The target was a DUF5615 domain-containing protein from Bacteria, and the binder was a nanobody of 121 residues. Each effect described here rests on an interface score from a structure prediction model; the structures were computed too, and nothing was measured. Whether any of these designs really binds is unknown.

Target sequence: MRIILDNCTPAPLRRHLVGHEVTLAAQRGWAALSNGDLIKVAESEFDLLITCDRNLRYQQNLTGRTIAILELGVQQWPDLKPLAPMVAQAVDTISPGQYLIILERE

Starting design: QVQLQESGGGLVQPGGSLRLSCAASGRTSGAYSGSWFRQAPGKEREFVAVANLSGGRNFYADSVQGRFTVSRDDAKNTVYLQMNSLKPEDTAVYYCAILGSLNGQILYVYWGQGTQVTVSS

The predicted pose of the binder on its target:
Amino acid sequence: MRIILDNCTPAPLRRHLVGHEVTLAAQRGWAALSNGDLIKVAESEFDLLITCDRNLRYQQNLTGRTIAILELGVQQWPDLKPLAPMVAQAVDTISPGQYLIILERE
Amino acid sequence: QVQLQESGGGLVQPGGSLRLSCAASGRTSGAYSGSWFRQAPGKEREFVAVANLSGGRNFYADSVQGRFTVSRDDAKNTVYLQMNSLKPEDTAVYYCAILGSLNGQILYVYWGQGTQVTVSS
């Protein structure tokens, strides 16, 4: 898949996304875009957005969009690192237009 | 609340086989994936295998490819790891991890307590 990581998503995660084409939002000059603007520019070029922004689903009507969204409940690499293999597995199975949220169970 | 219980570990000679089980108990609306990790003394926990419980492919670490098979039994809510042709370097505590669905949108990561596997000549 063509995957974009938003600015809050730790870049080291891409080491676990083997077999995918991974782009950082900063590489496209999109690091400062609002959620709505990021989705608009990304949806024609990318299949999946990975984000740590919990407000996305409250701010956007995503019905009918084909870009998938994976929301991560943690945003610091030390907290994400032990989960990265499971995040990668969710990436491999996420469907077009799907919105998934991964939270660590305590 | 989901709780995981691993079983099937033990002492085995090189070339032998073991089958690990990971039984999930408690409320679950469905397991999205079931994974196995292992940790040898003095090493970081490493990925071993993942069963894709949503109809995708299973994946294996290079070090176990062709020797280990991950599977599931939905009726028993259990994930398995069949380990064949075991080697001393497979000695570790093996952990089950489940990515479980709460409401079809929210997935939680649950970890088991681990089961010891020792491969010794």
């Amino acid at each position: 898949m063509r995957i974009i990581l938003d600015n809050c998503t730790p870049a080291p995660l891409r080491r676990h996304l083997v077999g995918h084409e991974v782009t950082l939002a900063a590489q496209r000059g999109w690091a400062a875009l609002s959620n709505g603007d990021l989705i608009k520019v990304a949806e024609s070029e990318f299949d999946l957005l990975i984000t740590c922004d919990r407000n996305l689903r409250y701010q956007q009507n995503l019905t009918g969009r084909t870009i998938a969204i994976l929301e991560l409940g943690v945003q610091q690499w030390p907290d994400l690192k032990p989960l990265a293999p499971m995040v990668a597995q969710a990436v491999d199975t996420i469907s077009p237009g799907q919105y998934l949220i991964i939270l660590e169970r305590e | 609340q989901v709780q995981l219980q691993e079983s099937g570990g033990g002492l085995v000679q090189p070339g032998g086989s073991l089958r690990l089980s990971c039984a999930a108990s408690g409320r679950t609306s469905g397991a999205y994936s079931g994974s196995w990790f292992r940790q040898a003394p003095g090493k970081e926990r490493e990925f071993v295998a993942v069963a894709n419980l949503s109809g995708g492919r299973n994946f294996y670490a290079d070090s176990v490819q062709g020797r280990f098979t991950v599977s599931r039994d939905d009726a028993k809510n259990t994930v398995y790891l069949q380990m064949n042709s075991l080697k001393p370097e497979d000695t570790a505590v093996y952990y089950c991890a489940i990515l479980g669905s709460l409401n079809g949108q929210i997935l939680y990561v649950y970890w088991g307590q681990g089961t010891q596997v020792t491969v010794s000549s």

The starting design was modelled against two neighboring parts of the target: a helical surface that included Lys81, Leu83, Pro85, Met86 and Gln89, and a strand running from Tyr99 to Glu104, with Arg105 just beyond it. The third binder loop (CDR3) lay along the strand. Its Gln105, Leu107 and Val109 formed backbone-to-backbone hydrogen bonds with Ile101, Leu103 and Arg105, while Leu99, Ile106, Leu107 and Tyr108 added side-chain contacts. On the helical side, binder residues Ser33, Val50 and Asn52 touched Gln89, Phe37 and Phe47 lay against Pro85, and Glu44 formed a salt bridge with Lys81. Each replacement below was made on the best design so far, called the reference.

With valine 109 to isoleucine in place, predicted binding was about the same as for the reference. Val109, in CDR3, touched target Leu83 and Met86 and shared backbone hydrogen bonds with Leu103 and Arg105. Ile109 kept all of these and added Ile102 and Glu104, while the distant salt bridge between binder Glu44 and target Lys81 was lost. Both side chains are branched and hydrophobic, which probably explains the small effect. The reference was unchanged.

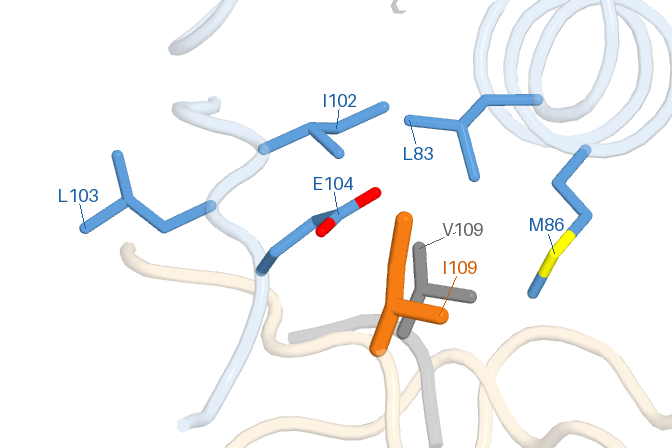
Close-up of valine 109 to isoleucine, with the old side chain in gray, the new one in orange and target residues Leu83, Met86, Ile102, Leu103 and Glu104 in blue. Only one of the repeated predictions is pictured each time, with dashes for its possible hydrogen bonds; a bond that most other predictions lack is treated as absent in the text.

The replacement of tyrosine 108 with methionine gave a better binder, according to the prediction. Position 108, in CDR3, faced Leu103 and Arg105 on the target, and both side chains touched those same two residues. The contacts therefore do not explain the gain. The variant with Met108 became the reference.

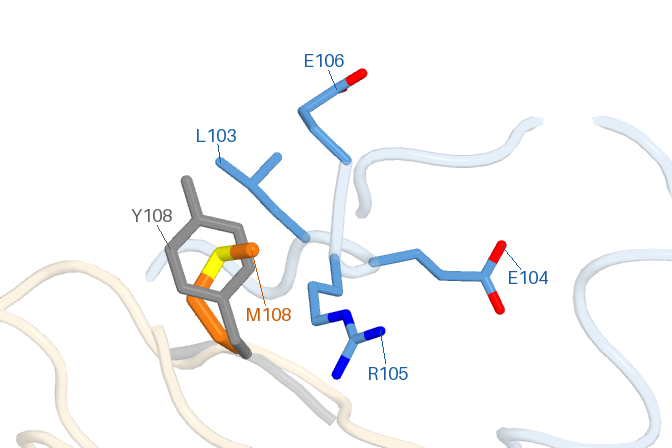
Close-up of tyrosine 108 to methionine, with target residues Leu103, Glu104, Arg105 and Glu106.

The verdict on glutamine 105 to aspartate was sharply reduced binding, as predicted. Gln105, in CDR3, had rested against target Tyr99 and Ile101 and held a backbone hydrogen bond with Ile101. For Asp105 the model settled on no reliable arrangement, so no new contacts can be read. A negative charge was probably a poor match for a site lined by an aromatic and an aliphatic side chain. Gln105 was retained.

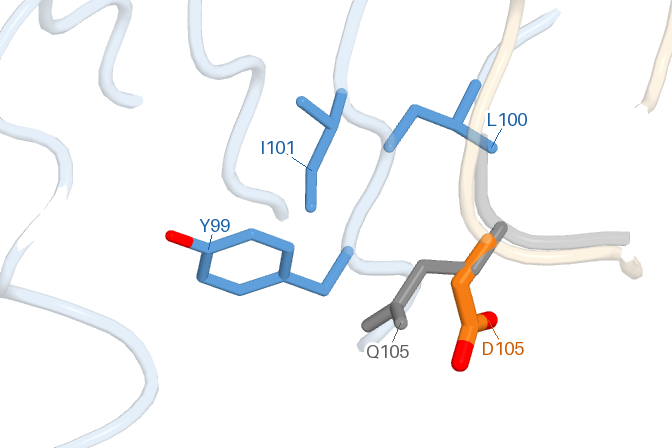
Close-up of glutamine 105 to aspartate, with target residues Tyr99, Leu100 and Ile101.

Phenylalanine 59 to tryptophan was probably a neutral change, by the model's estimate. Phe59, in CDR2, made only marginal contact with target Gln89 and Asp92, and Trp59 made no lasting contact at all. Met108 gained a contact with Glu104. With so little at stake at position 59, a small effect was unsurprising. The reference stayed as it was.

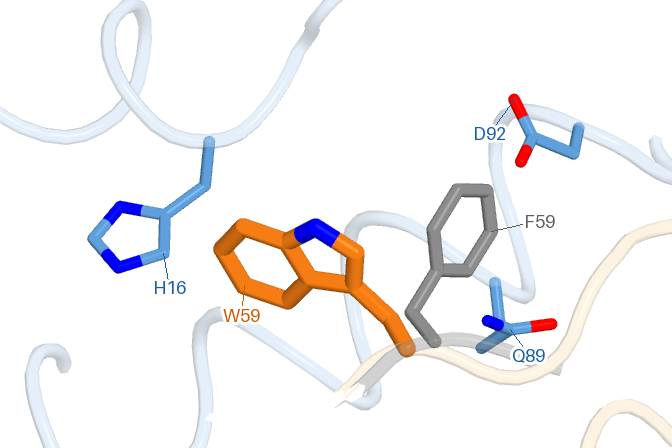
Close-up of phenylalanine 59 to tryptophan, with target residues His16, Gln89 and Asp92.

Next to the reference, the variant with serine 35 to threonine was predicted to bind the target equally well. Ser35, in CDR1, only grazed Met86 on the target's helical surface. Thr35 grazed Pro85 as well, and Met108 again reached Glu104. The extra methyl group was probably too small to build a substantial contact. Ser35 was kept.

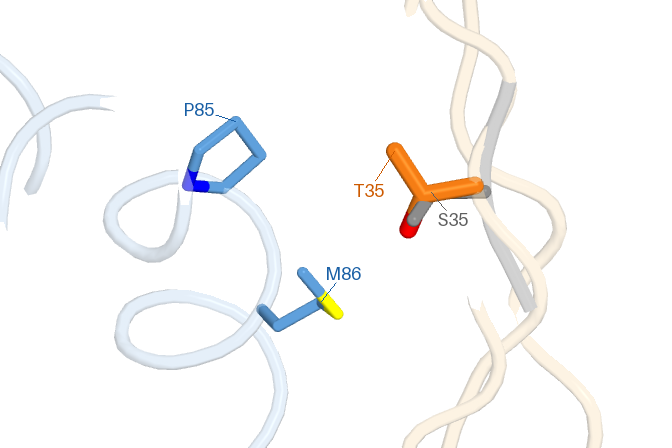
Close-up of serine 35 to threonine, with target residues Pro85 and Met86.

With serine 33 to tryptophan and leucine 107 to methionine made together, predicted binding was far weaker than for the reference. Ser33, in CDR1, had touched target Gln89. Leu107, in CDR3, had lain against Ile102 and formed backbone hydrogen bonds with Ile101 and Leu103. Neither new residue was placed with confidence. Because the two replacements were made together, the loss cannot be assigned to either one, and the contacts offer no explanation. Neither was carried forward.

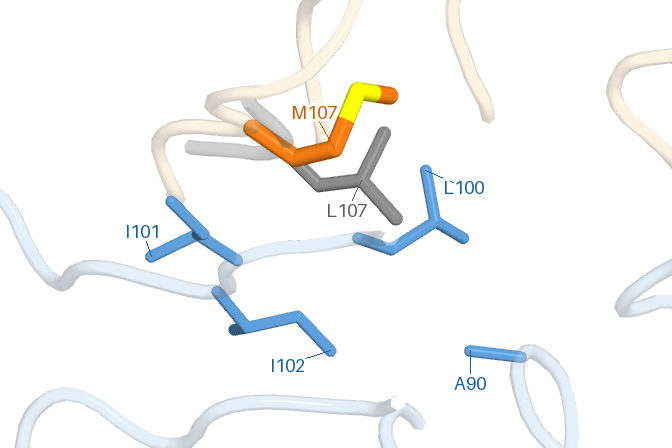
Close-up of leucine 107 to methionine, with target residues Ala90, Leu100, Ile101 and Ile102.

The replacement of serine 35 with phenylalanine gave a better binder in the model. Where Ser35 had grazed Met86, Phe35 made full contact with Pro85, Met86 and Gln89. Some neighboring contacts disappeared: Phe37 with Pro82, and Val50 and Asn52 with Gln89. The large aromatic ring probably supplied hydrophobic contact that serine could not. The variant with Phe35 became the reference.

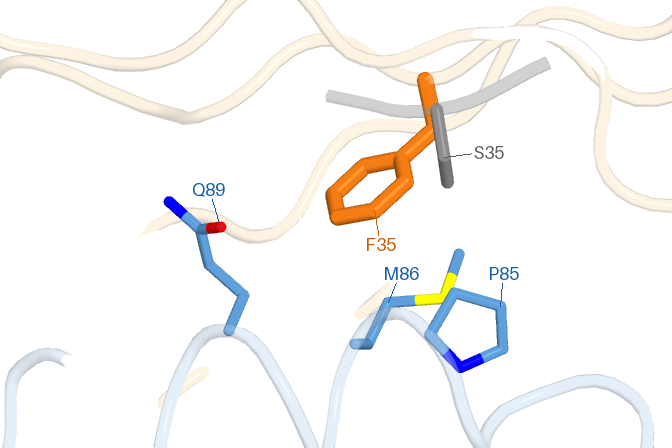
Close-up of serine 35 to phenylalanine, with target residues Pro85, Met86 and Gln89.

The verdict on methionine 108 to serine was reduced binding, again as a prediction. In the reference, Met108 touched Leu103, Glu104 and Arg105 of the target. Ser108 kept only Arg105, to which it added a hydrogen bond, and binder Gln105 gained one to Arg57. These polar gains probably did not make up for the lost hydrophobic contact with Leu103. Met108 was retained.

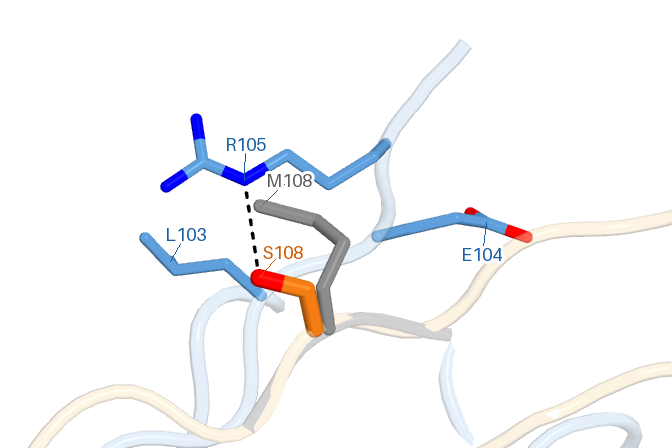
Close-up of methionine 108 to serine, with target residues Leu103, Glu104 and Arg105.

Valine 109 to isoleucine, now tried alongside Met108 and Phe35, was probably a neutral change in predicted binding. Val109 touched target Leu83, Met86 and Glu104, and Ile109 added Ile102 while keeping the backbone hydrogen bonds with Leu103 and Arg105. The added methylene group probably changed little because the site was already well filled. Val109 stayed in the reference.

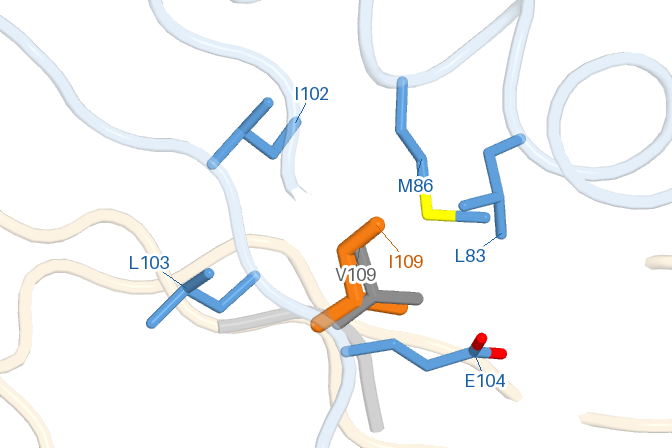
Close-up of valine 109 to isoleucine, with target residues Leu83, Met86, Ile102, Leu103 and Glu104.

Next to the reference, the variant with leucine 99 to threonine was predicted to bind the target worse. Both Leu99 and Thr99, in CDR3, touched target Met86, so the list of contacts does not account for the loss. Threonine is smaller and more polar, and it probably offered Met86 a weaker hydrophobic partner. Leu99 was kept.

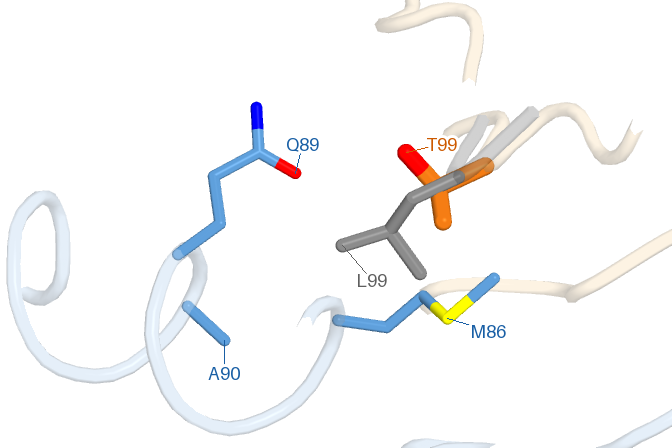
Close-up of leucine 99 to threonine, with target residues Met86, Gln89 and Ala90.

With leucine 107 to histidine in place, predicted binding was weaker than for the reference. Leu107 had touched Leu100 and Ile102 on the target strand. His107 kept Leu100 and the backbone hydrogen bonds with Ile101 and Leu103 but lost Ile102, while binder Leu99 shifted its contact from Met86 to Ile102. A polar ring was probably a poorer match than leucine for these aliphatic neighbors. The reference did not change.

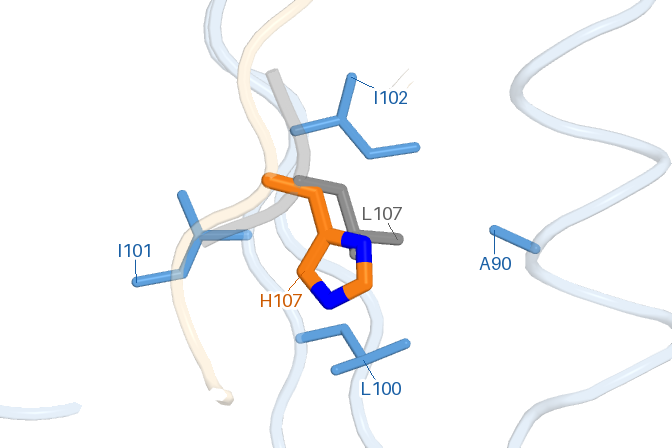
Close-up of leucine 107 to histidine, with target residues Ala90, Leu100, Ile101 and Ile102.

The replacement of methionine 108 with glutamate gave a worse binder, according to the prediction. Glu108 formed a salt bridge with target Arg105 but gave up the contacts Met108 had made with Leu103 and Glu104. Binder Gln105 also lost its contact with Ile101. The new charge pair probably did not compensate for the lost hydrophobic contact. Met108 stayed in place.

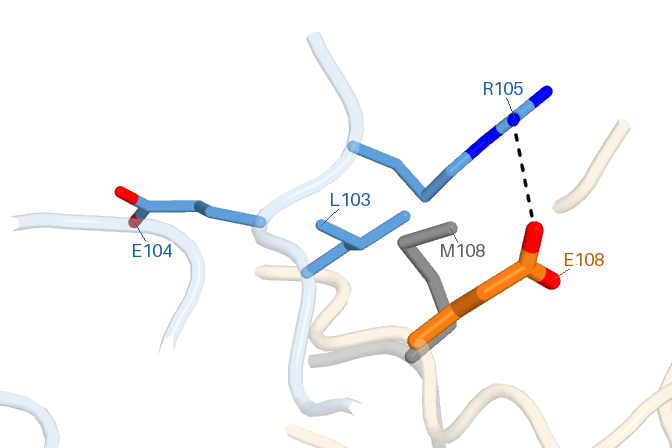
Close-up of methionine 108 to glutamate, with target residues Leu103, Glu104 and Arg105.

The verdict on serine 33 to isoleucine was improved binding, as modelled. Ser33 had touched target Gln89 and formed a hydrogen bond to it. Ile33 gave up the hydrogen bond but still lay against Gln89, and binder Gln1 gained a contact with Arg105. The larger aliphatic side chain probably covered more of the surface than serine did. The variant with Ile33 became the reference.

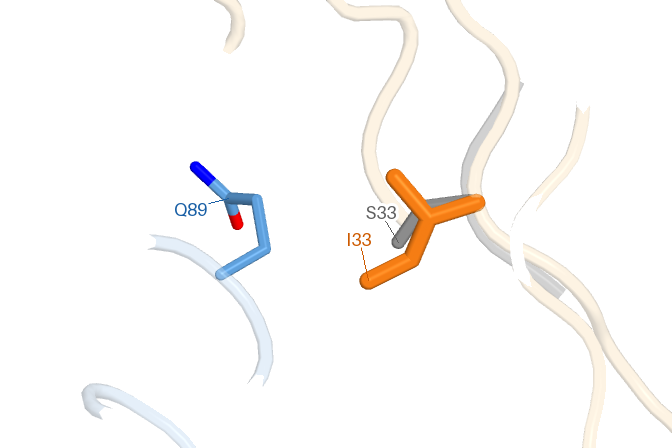
Close-up of serine 33 to isoleucine, with target residue Gln89.

Isoleucine 106 to histidine was probably a much worse binder, in the model's estimate. Ile106, in CDR3, had lain against target Ile101 and Leu103. His106 was given no dependable position, so its contacts cannot be described. Placing a polar ring beside two aliphatic residues was probably unfavorable. Ile106 was retained.

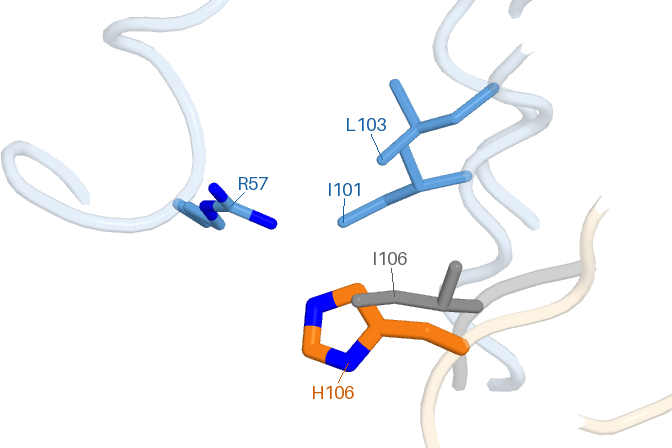
Close-up of isoleucine 106 to histidine, with the variant laid onto the earlier design's pose and target residues Arg57, Ile101 and Leu103.

Next to the reference, now carrying Ile33, the variant with valine 109 to isoleucine was predicted to bind the target equally well. Ile109 exchanged a contact with target Glu104 for one with Ile102 and kept Leu83, Met86 and both backbone hydrogen bonds. Leu99 also reached Ile102, and Leu107 reached Leu100. Valine and isoleucine are probably similar enough to be interchangeable here. Val109 was kept.

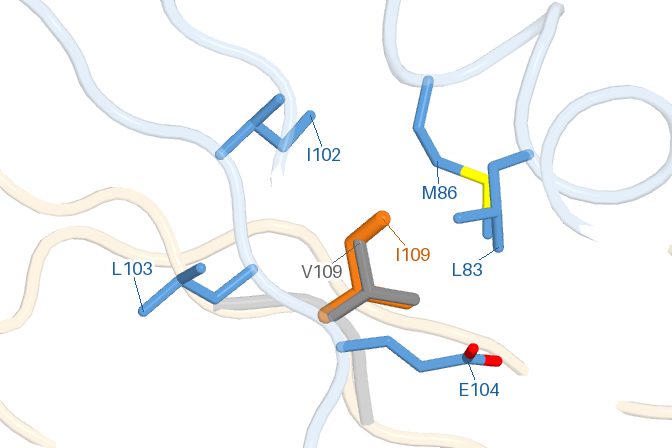
Close-up of valine 109 to isoleucine, with target residues Leu83, Met86, Ile102, Leu103 and Glu104.

With leucine 53 to arginine in place, predicted binding was about the same as for the reference. Leu53, in CDR2, had no lasting contact with the target, and Arg53 only brushed Thr93. A residue at the margin of the interface probably had little influence, even with an added charge. The reference was unchanged.

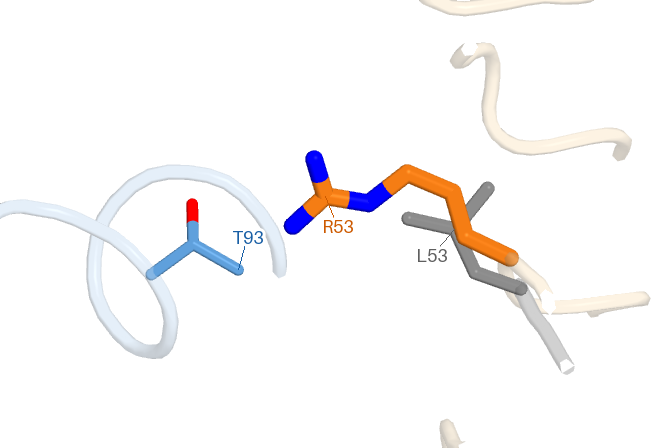
Close-up of leucine 53 to arginine, with target residue Thr93.

The replacement of phenylalanine 35 with glycine gave a much worse binder, as predicted. Phe35 had covered target Pro85, Met86 and Gln89, and Gly35 had no steady contact. Ile33 moved onto Met86 and Ala90, and Phe59 onto Gln89, but contacts from Gln1 to Arg105, Phe37 to Pro85 and Val109 to Met86 were lost. Removing the aromatic side chain probably left a gap that the neighbors could not fill. Phe35 was retained.

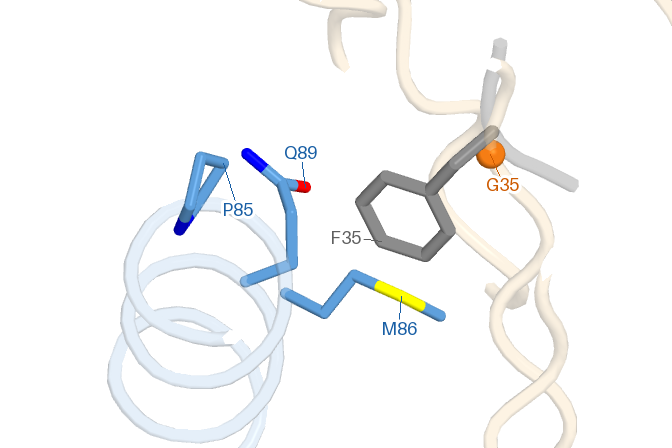
Close-up of phenylalanine 35 to glycine, with target residues Pro85, Met86 and Gln89.

The verdict on phenylalanine 35 to valine was strongly reduced binding, also a prediction. Valine is hydrophobic, but the model found no trustworthy placement for Val35 against Pro85, Met86 and Gln89. It was probably too small to replace the aromatic ring. Phe35 stayed in the reference.

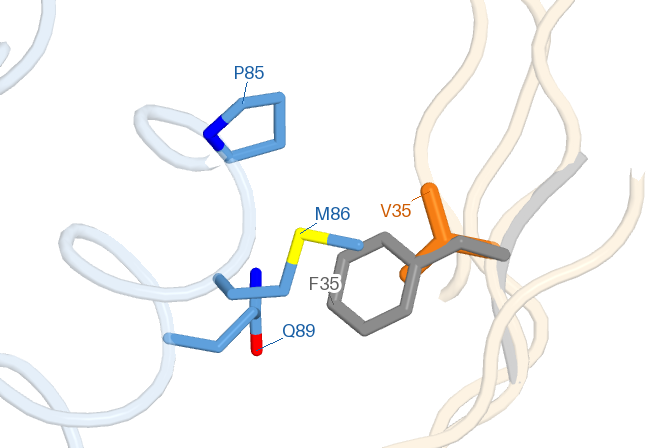
Close-up of phenylalanine 35 to valine, with the variant laid onto the earlier design's pose and target residues Pro85, Met86 and Gln89.

Serine 101 to arginine and glutamine 105 to leucine, made together, probably gave a better binder, by the model's estimate. Ser101, in CDR3, had no steady contact, and Arg101 made slight contact with target Gln98 and Leu100. Leu105 kept Tyr99, Ile101 and the backbone hydrogen bond with Ile101, and it added Arg57. Leu107 gained Leu100, while Gln1 lost Arg105 and Ile106 lost Ile101. Leucine probably suited the hydrophobic surroundings of position 105, but the shares of the two replacements cannot be separated. Both were carried into the reference.

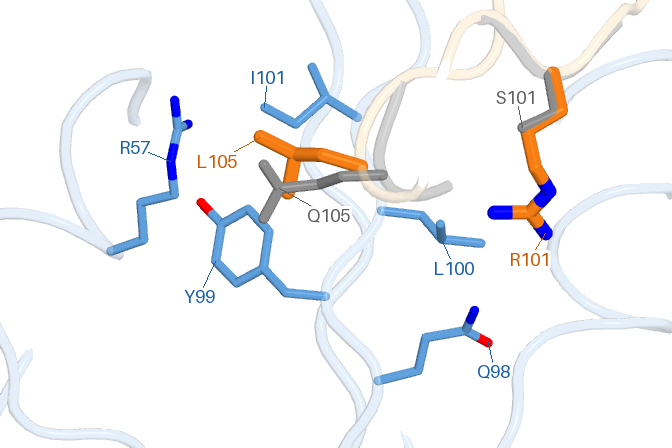
Close-up of glutamine 105 to leucine and serine 101 to arginine, with target residues Arg57, Gln98, Tyr99, Leu100 and Ile101.

This variant was the best overall, and its predicted binding was far better than that of the starting design. It differed from the start by Ile33, Phe35, Arg101, Leu105 and Met108.

Best design: QVQLQESGGGLVQPGGSLRLSCAASGRTSGAYIGFWFRQAPGKEREFVAVANLSGGRNFYADSVQGRFTVSRDDAKNTVYLQMNSLKPEDTAVYYCAILGRLNGLILMVYWGQGTQVTVSS

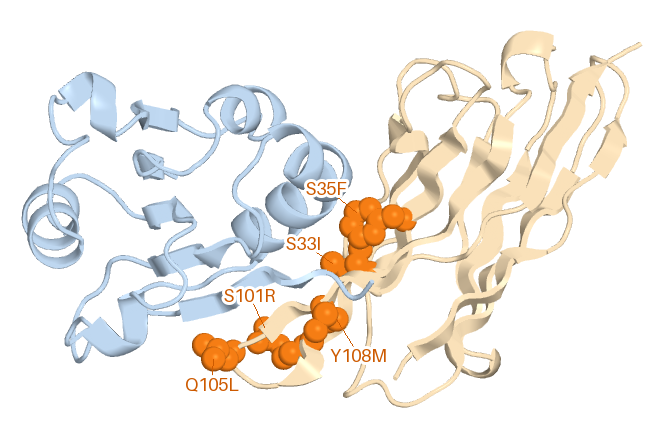
The whole final complex, with the target in pale blue, the binder in pale orange and the side chains that differ from the start as orange spheres.

Taken together, the predictions favored a binder that lays a largely hydrophobic CDR3 along the target strand from Tyr99 to Glu104 and sets an aromatic residue against the neighboring helical surface. Position 35 showed the clearest need: phenylalanine against Pro85, Met86 and Gln89 was favored over serine, and glycine and valine fell far behind it. At position 33, beside Gln89, isoleucine was favored over serine; tryptophan was tried only together with another replacement, so its own effect remains open.

Along the strand, the predictions favored leucine at 99 over threonine, isoleucine at 106 over histidine, and leucine at 107 over histidine. At 108 methionine was favored over tyrosine, serine and glutamate, even though the last two formed polar or charged interactions with Arg105. Position 109 accepted valine or isoleucine equally. At 105, aspartate was strongly disfavored; leucine did well, but only alongside Arg101, so its separate contribution is uncertain.

The main things to avoid, on these predictions, are a negative charge at 105 or 108, polar replacements at 99, 106, 107 and 108, and loss of the aromatic ring at 35. Positions 53 and 59, at the edge of the interface, mattered little in the single replacement tried at each.